Engineer: The target is a DUF721 domain-containing protein from Gallibacterium: MSLNDKKQIRNQKTLNVNEILQHSSLSGLLEQHQKRQQFYRNIEQCIPTQFRGQIRIAQYNEEKILFHVANGSVRQALLLQQAQLLRSINTLYPDIKQLEFKVIPTMPLSSAV

The starting nanobody is: EVQLVESGGGVVQPGGSLRLSCAASGFWDSDNSDYWYRQAAGIERELIAAITPAAENFYVDSVKGRFTISRDNSENTMYLQMNSLRAEDTGLYYCARQFSLEWRALYMKDIFTWGQGTLVTVSS

Structure prediction before any mutation:
Amino acid sequence: MSLNDKKQIRNQKTLNVNEILQHSSLSGLLEQHQKRQQFYRNIEQCIPTQFRGQIRIAQYNEEKILFHVANGSVRQALLLQQAQLLRSINTLYPDIKQLEFKVIPTMPLSSAV
Amino acid sequence: EVQLVESGGGVVQPGGSLRLSCAASGFWDSDNSDYWYRQAAGIERELIAAITPAAENFYVDSVKGRFTISRDNSENTMYLQMNSLRAEDTGLYYCARQFSLEWRALYMKDIFTWGQGTLVTVSS
């Protein structure tokens, strides 16, 4: 992130009503979608392939990722390697500080994070 | 914690219709962006429809004219009406919501949340 990007982020901290309406435009929504897709691809590459289809990102912000996992065995296996997983994620997203794993036994199985 | 729960998936014949629902719980705010995604086996989730806080709609070309996104803020629920279903519409359907708290919660970061997914199978 460049210095100009950081200044622009800080300068947008207090937006007026018209600026808020501009930021809710469809083009802004689509841009955020593209950034999220890249985020998911990058996180998926950090996940060991044996868990594919048994883990997904359920919720996240700039500091935390909450994963849903299919069962307790997957949860326990990921907890055992949590530090390694976080270090891998931090190579691209250094602000992520916490990973959480919640078992959802009725989770539909898929091949995506 | 915010939760989204999809329902309404099932097995349907080509040409048929389904209506998916996505009920939200937890914090509610009318300034949300809402999304529907689908995922076929072995493929990334693809955005298929979205609705902005100002009720502007987006659809990908493959569903435009057949699918309609809507929301009922009094029920904290969003919907995807799917008509003229085709075999290629088969997949897991996920709702997602982004809460925009930038104006009201300057000390909090934006939260993006997924539902659990609901399976739609289109086959004869």
């Amino acid at each position: 992130m460049s210095l100009n990007d950081k200044k622009q982020i800080r300068n947008q901290k207090t937006l007026n009503v018209n600026e808020i309406l501009q930021h809710s435009s469809l083009s802004g929504l689509l841009e955020q979608h593209q950034k999220r897709q890249q985020f998911y691809r990058n996180i998926e590459q950090c996940i060991p392939t044996q868990f594919r289809g048994q883990i997904r990102i359920a919720q996240y912000n700039e500091e935390k990722i909450l994963f849903h996992v299919a069962n307790g065995s997957v949860r326990q296996a990921l907890l055992l390697q949590q530090a390694q997983l976080l270090r891998s994620i931090n190579t691209l997203y250094p602000d992520i500080k916490q990973l959480e794993f919640k078992v959802i036994p009725t989770m539909p199985l898929s091949s995506a994070v | 914690e915010v939760q989204l729960v999809e329902s309404g998936g099932g097995v349907v014949q080509p040409g048929g219709s389904l209506r998916l629902s996505c009920a939200a719980s937890g914090f509610w705010d009318s300034d949300n962006s809402d999304y529907w995604y689908r995922q076929a086996a072995g493929i990334e989730r693809e955005l298929i429809a979205a609705i902005t806080p100002a009720a502007e709609n987006f659809y990908v070309d493959s569903v435009k004219g057949r699918f309609t996104i809507s929301r009922d803020n009094s029920e904290n629920t969003m919907y995807l009406q799917m008509n003229s279903l085709r075999a290629e519409d088969t997949g897991l359907y996920y709702c997602a919501r982004q809460f925009s708290l930038e104006w009201r919660a300057l000390y909090m970061k934006d939260i993006f949340t997924w539902g659990q997914g609901t399976l739609v199978t289109v086959s004869s």

How does it sit?

Analyst: Numbering each chain sequentially, without an antibody scheme, binder Phe112 in CDR3 and framework Trp114 form backbone hydrogen bonds with target strand residues Tyr60 and Ala58. Binder Tyr35, Tyr37, Leu47 and Phe58 cover a helical surface that includes target Leu26, Leu29, Leu30, His33 and Arg36. All structures and binding effects here are computational predictions, not measurements.

Engineer: Is the binder mutant Gln98Asp/Glu102Asp expected to keep, gain or lose binding?

Analyst: It is predicted to lose binding. In CDR3, Gln98 hydrogen-bonds to target Gln32 and Arg36, while Glu102 grazes target Leu15. The mutant cannot be placed reliably. A shorter aspartate may fail to reach the partners of Gln98, but neither substitution is isolated.

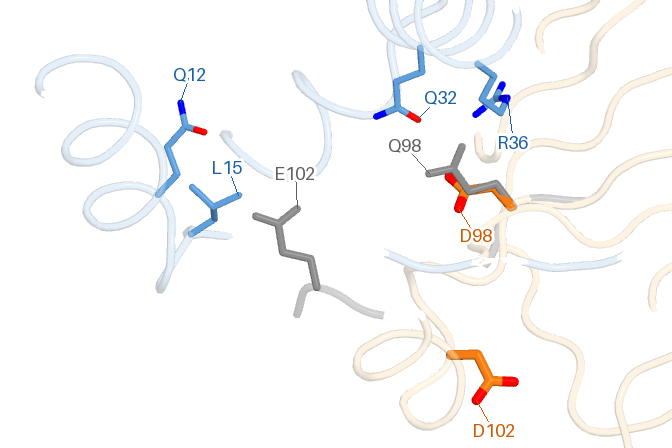
Gln98Asp/Glu102Asp is overlaid on the starting pose near target Gln32, Arg36 and Leu15, with old side chains gray, new ones orange and target residues blue. Each close-up shows one of several predicted models, with close polar atoms joined by dashes; a bond that most other predictions lack is treated as absent in the text.

Engineer: Would you expect Ser100Phe/Glu102Asp/Phe112Asp to help engagement?

Analyst: No, it is expected to hinder it, and the pose becomes uncertain. Binder Ser100 and Glu102 make little contact, but Phe112 rests against target Arg36 and Tyr60. Exchanging that ring for a small acid is a plausible cause, though the other substitutions may contribute.

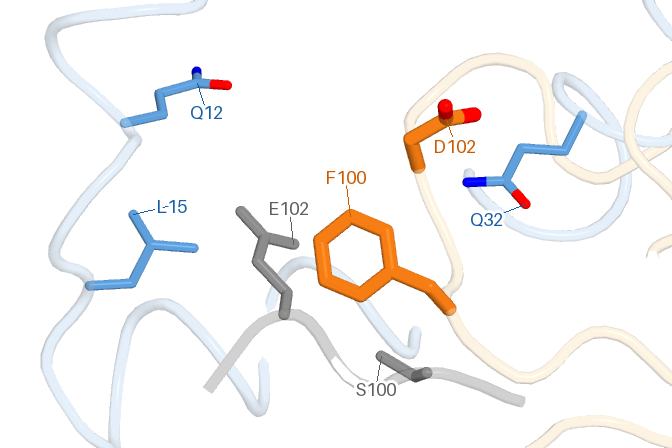
Glu102Asp and Ser100Phe are overlaid on the starting pose with target Gln12, Leu15 and Gln32.

Engineer: After Trp103Asp/Lys109Leu/Phe112Asp, does it bind more or less avidly?

Analyst: Less avidly, by prediction, with no dependable pose. Binder Trp103 has no lasting contact, whereas Lys109 forms a salt bridge with target Glu62. Leucine cannot make that bridge, and the Phe112 ring goes too, so the blame cannot be apportioned.

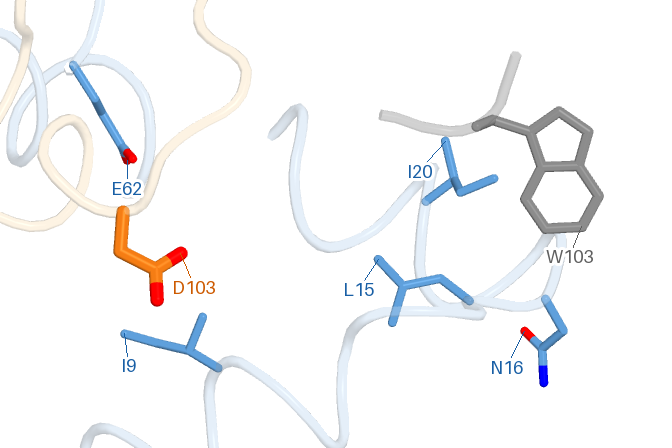
Trp103Asp is overlaid on the starting pose with target Ile9, Leu15, Asn16 and Ile20.

Engineer: What consequence does Pro53Ala/Lys109Pro have?

Analyst: Predicted binding weakens, so the start remains the baseline. Pro53 in CDR2 lies against target Ser24, and alanine offers less surface and rigidity. Proline at binder position 109 removes the charge facing target Glu62 and constrains the backbone. Either could matter, and the new contacts are unresolved.

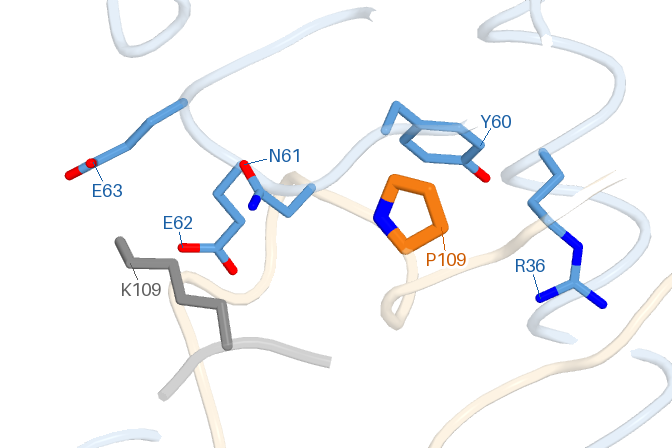
Lys109Pro is overlaid on the starting pose near target Tyr60, Asn61 and Glu62.

Engineer: Quick check on Asp31Lys/Asp110Phe: gain, loss or wash?

Analyst: A large predicted gain, and this becomes the baseline. Asp110 in CDR3 only brushes target Tyr60 and Asn61, while phenylalanine settles against both and against Glu62. It plausibly adds buried surface and removes an acid near that glutamate. Position 31 in CDR1 has no steady contact either way, but its share is not separable.

The pose also moves. Binder Tyr94 gains a hydrogen bond to target Ser111, binder Arg45 loses its backbone bond to target Gln37, and binder Thr52 leaves target Leu26.

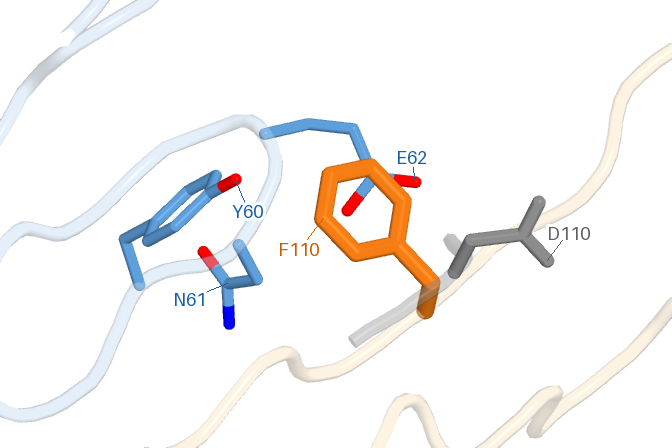
Asp110Phe is shown with target Tyr60, Asn61 and Glu62.

Engineer: Can Phe112Met out-bind this baseline?

Analyst: No, it is predicted to fall far short. Methionine still meets target Arg36 and Tyr60 and keeps the backbone bond to Tyr60. Elsewhere, the binder's Arg45 bond returns and its Tyr94 bond disappears. I infer that a flexible chain cannot replace a flat ring against arginine and tyrosine.

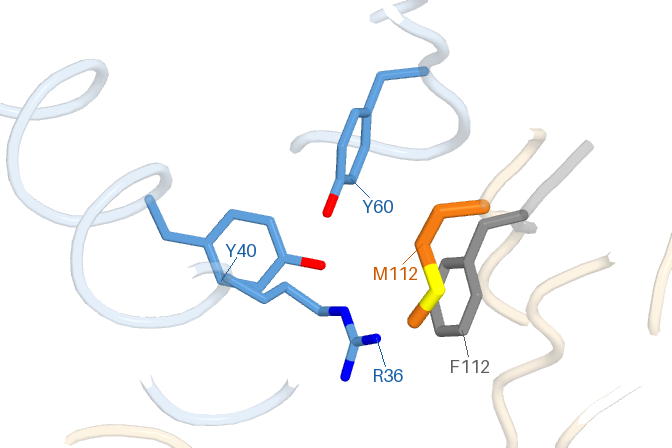
Phe112Met is shown with target Arg36, Tyr40 and Tyr60.

Engineer: Should Phe112Arg keep, gain or lose binding?

Analyst: It is expected to lose a great deal, and no convincing pose emerges. Arginine removes the aromatic ring and would bring positive charge beside target Arg36, which may add repulsion to the lost packing.

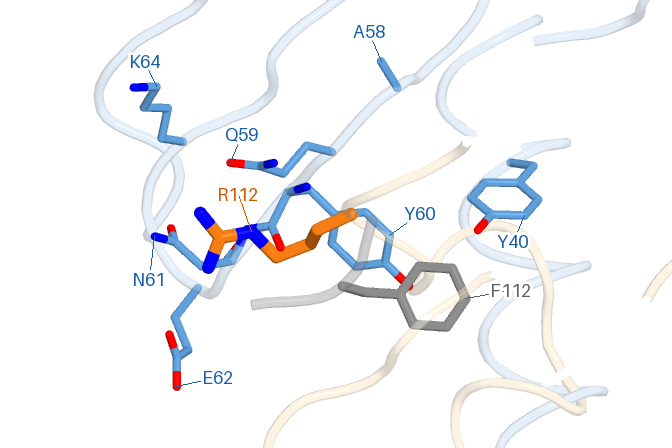
Phe112Arg is overlaid on the baseline pose near target Tyr40, Gln59 and Tyr60.

Engineer: Would Phe112Gly help the binder engage?

Analyst: No, it should hinder engagement severely, and the modelled placement is unreliable. Glycine could in principle keep the backbone bond to target Tyr60, but it has no side chain to lay against Tyr60 or Arg36 and may loosen the loop.

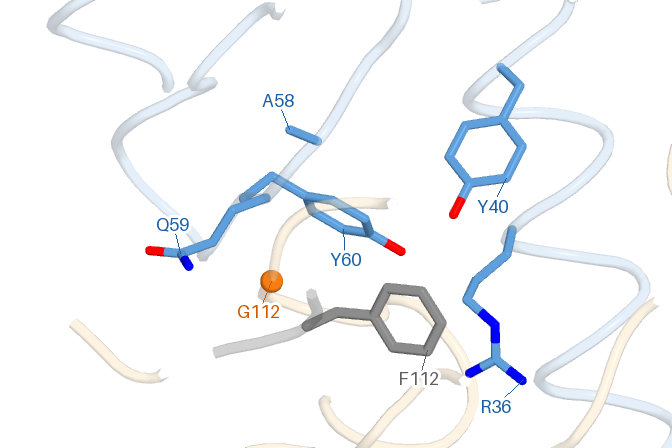
Phe112Gly is overlaid on the baseline pose near target Arg36, Tyr40 and Tyr60.

Engineer: Is binding more or less avid after Met108Leu?

Analyst: Apparently neither; predicted binding is about the same, and the baseline keeps methionine. Both side chains only skim target Glu62, consistent with a mild hydrophobic exchange at a peripheral CDR3 position.

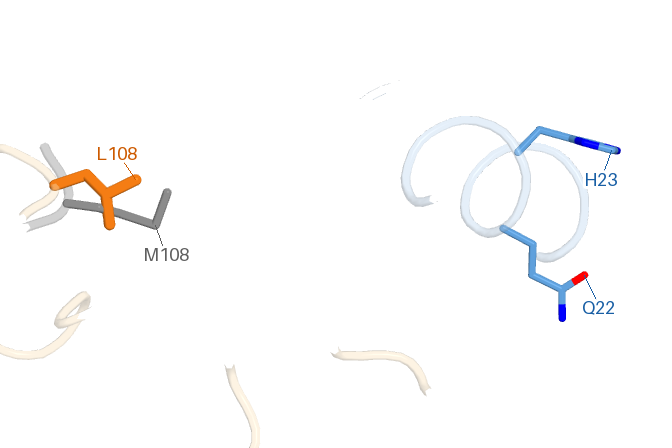
Met108Leu is shown with target Gln22 and His23.

Engineer: What does Lys109Met do to binding?

Analyst: Computed binding becomes weaker. In this baseline, binder Lys109 has only marginal contact with target Glu62, as does methionine, and the pose shifts. Methionine keeps much of the length without the charge, so longer-range attraction to the glutamate may matter.

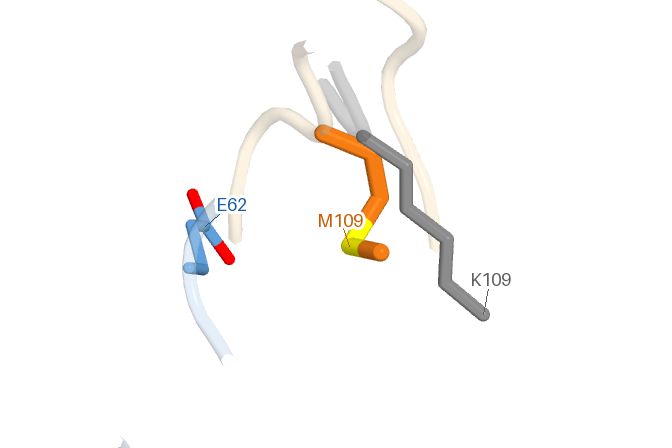
Lys109Met is shown with target Glu62.

Engineer: And Lys109Asn: gain, loss or wash?

Analyst: A predicted loss. Asparagine also stays at the fringe of target Glu62. As the pose moves, binder Thr52 regains target Leu26 and binder Tyr94 loses its bond to target Ser111. Polarity alone seems not to replace the positive charge.

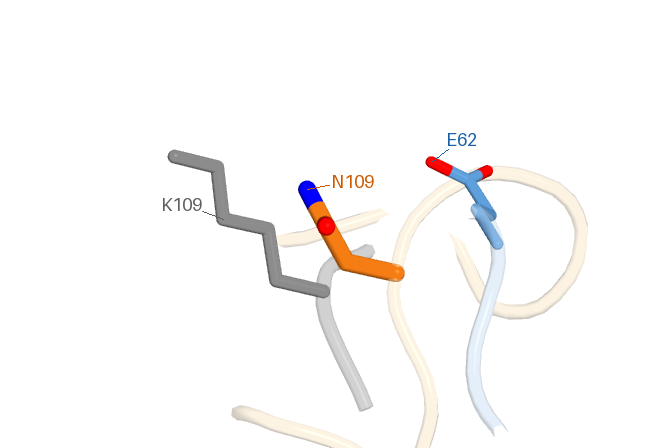
Lys109Asn is shown with target Glu62.

Engineer: Can Phe99Met out-bind the baseline?

Analyst: Yes, it is predicted to, and the substitution is carried forward. Neither residue at this CDR3 position makes steady contact with the target, so the contacts do not explain the gain.

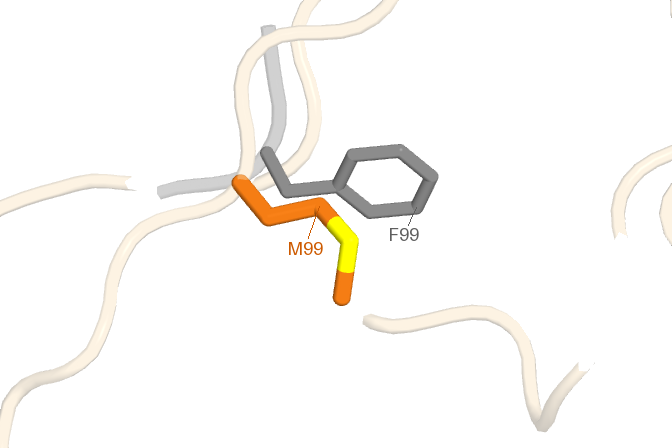
Phe99Met is shown, with no target residue close enough to draw.

Engineer: Is Phe58Leu/Ile111Tyr/Phe112Lys likely to keep, gain or lose binding?

Analyst: It is predicted to lose heavily, with no trustworthy pose. In the baseline, Phe58 in CDR2 contacts target Leu29, binder Ile111 contacts target Gln59, and binder Phe112 meets target Arg36 and Tyr60. The mutant shrinks the first, enlarges the second and charges the third. The single substitutions at 112 make lysine a suspect without clearing the others.

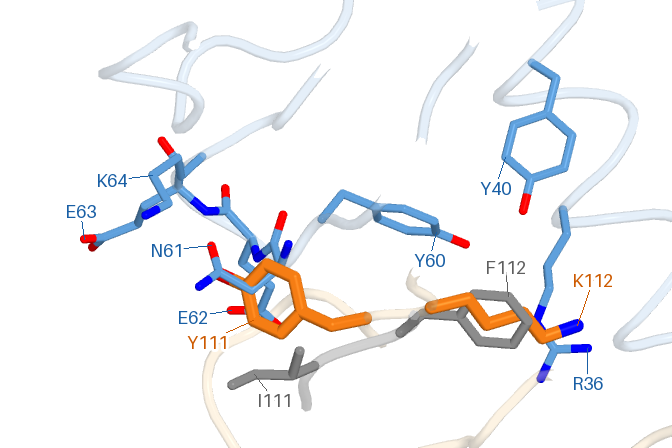
Phe112Lys and Ile111Tyr are overlaid on the baseline pose near target Arg36, Tyr40 and Tyr60.

Engineer: Would you expect Ser30Trp to help?

Analyst: Yes, the prediction is that it helps, and it joins the baseline. Tryptophan adds considerable bulk to CDR1, yet like serine it has no persistent target contact. The reason for the gain is not visible at the interface.

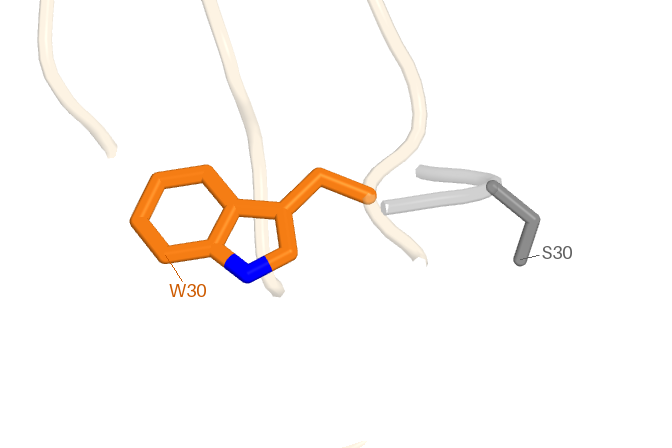
Ser30Trp is shown, with no target residue near enough to draw.

Engineer: After Phe112Val, is binding more or less avid?

Analyst: Far less avid, as modelled. Valine retains contact with target Arg36 and Tyr60, including the backbone bond to Tyr60. As with methionine, having the same neighbors is not enough, presumably because a small branched group lacks the ring's broad face.

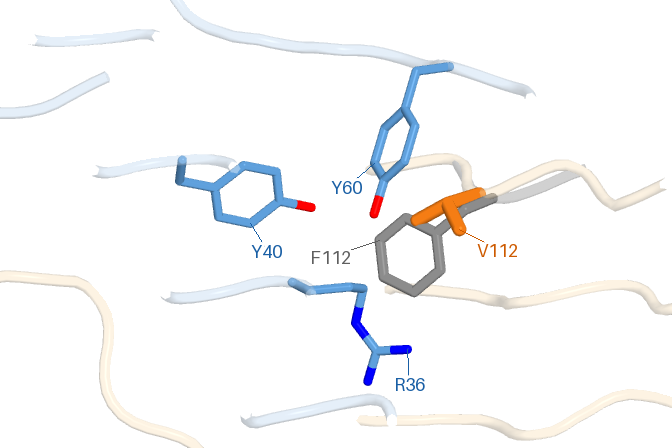
Phe112Val is shown with target Arg36, Tyr40 and Tyr60, with the old binder overlaid on the new pose.

Engineer: What follows from Met108Ile/Lys109Arg/Thr113Val?

Analyst: Predicted binding becomes stronger, and all three enter the baseline. Binder positions 108 and 109 still only graze target Glu62, with arginine preserving the charge. Thr113 in CDR3 hydrogen-bonds to target Gln59, whereas the similarly shaped valine makes a packing contact with it. That may suit the target strand, but no substitution can take the credit alone.

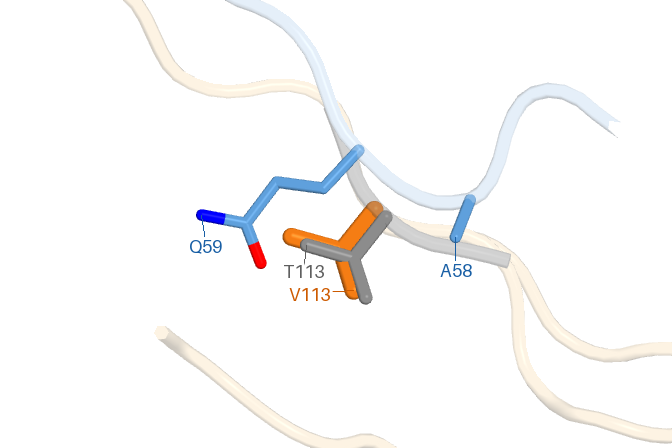
Thr113Val is shown with target Ala58 and Gln59.

Engineer: Phe58Asp/Phe110Gly/Phe112Asp: gain, loss or wash?

Analyst: A large predicted loss, leaving the placement undetermined. Binder Phe58 now lies against target Leu26 and Leu30, a hydrophobic patch ill suited to aspartate. The other substitutions strip the rings from beside target Tyr60 and its neighbors. Losing so much aromatic surface probably explains the result, though the individual shares are unknown.

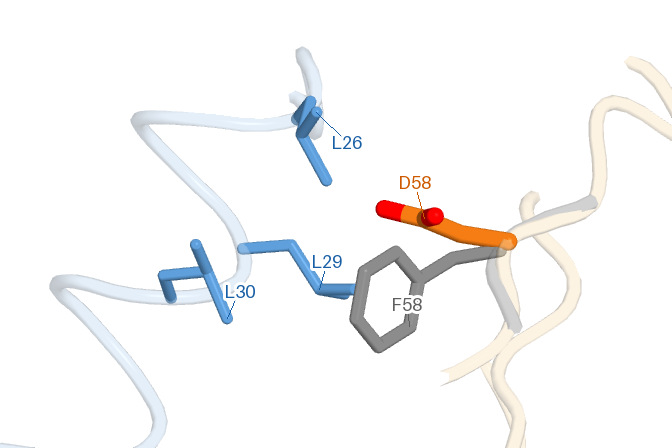
Phe58Asp is overlaid on the baseline pose with target Leu26, Leu29 and Leu30.

Engineer: Which design ranks best overall?

Analyst: The one carrying Ser30Trp/Asp31Lys/Phe99Met/Met108Ile/Lys109Arg/Asp110Phe/Thr113Val. It is predicted to bind far better than the start, with a confidently modelled interface.

Its sequence is: EVQLVESGGGVVQPGGSLRLSCAASGFWDWKNSDYWYRQAAGIERELIAAITPAAENFYVDSVKGRFTISRDNSENTMYLQMNSLRAEDTGLYYCARQMSLEWRALYIRFIFVWGQGTLVTVSS

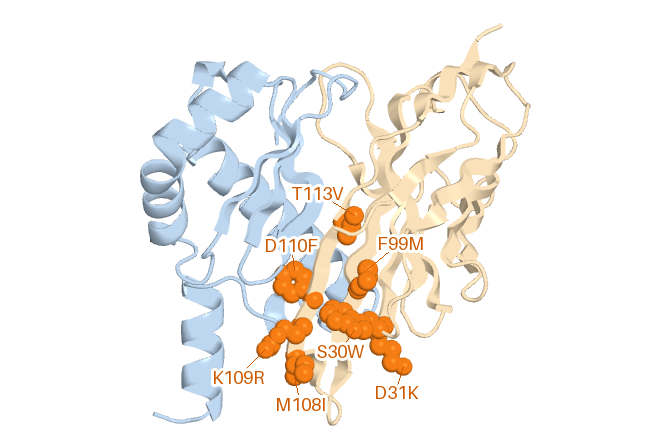
The final complex has the target in pale blue and the binder in pale orange, with side chains that differ from the start as orange spheres.

Engineer: What does this target want from a binder?

Analyst: The predictions favor backbone pairing with the target strand at Ala58 and Tyr60, supported by aromatic side chains. The clearest preference is for binder Phe112 against target Arg36 and Tyr60, since methionine, valine, arginine and glycine each fare far worse. The best design adds Phe110 across target Tyr60 to Glu62, sets its Ile111 and Val113 against target Gln59, and keeps Trp114 on target Tyr40 and Ala58.

On the helical surface, it retains hydrophobic Phe58 against the target leucines, Tyr37 and Leu47 at target His33, and hydrogen bonds from Tyr35 and Gln98 to target Arg36, though none of these is varied alone. A positive residue seems preferred at binder position 109, near target Glu62. Binder Trp30 and Met99 are favored for reasons the contacts leave open.

The predictions argue against replacing Phe112, even with a hydrophobic residue that keeps its contacts, and against neutralizing position 109. More tentatively, they disfavor short acidic side chains at binder positions 58 and 98.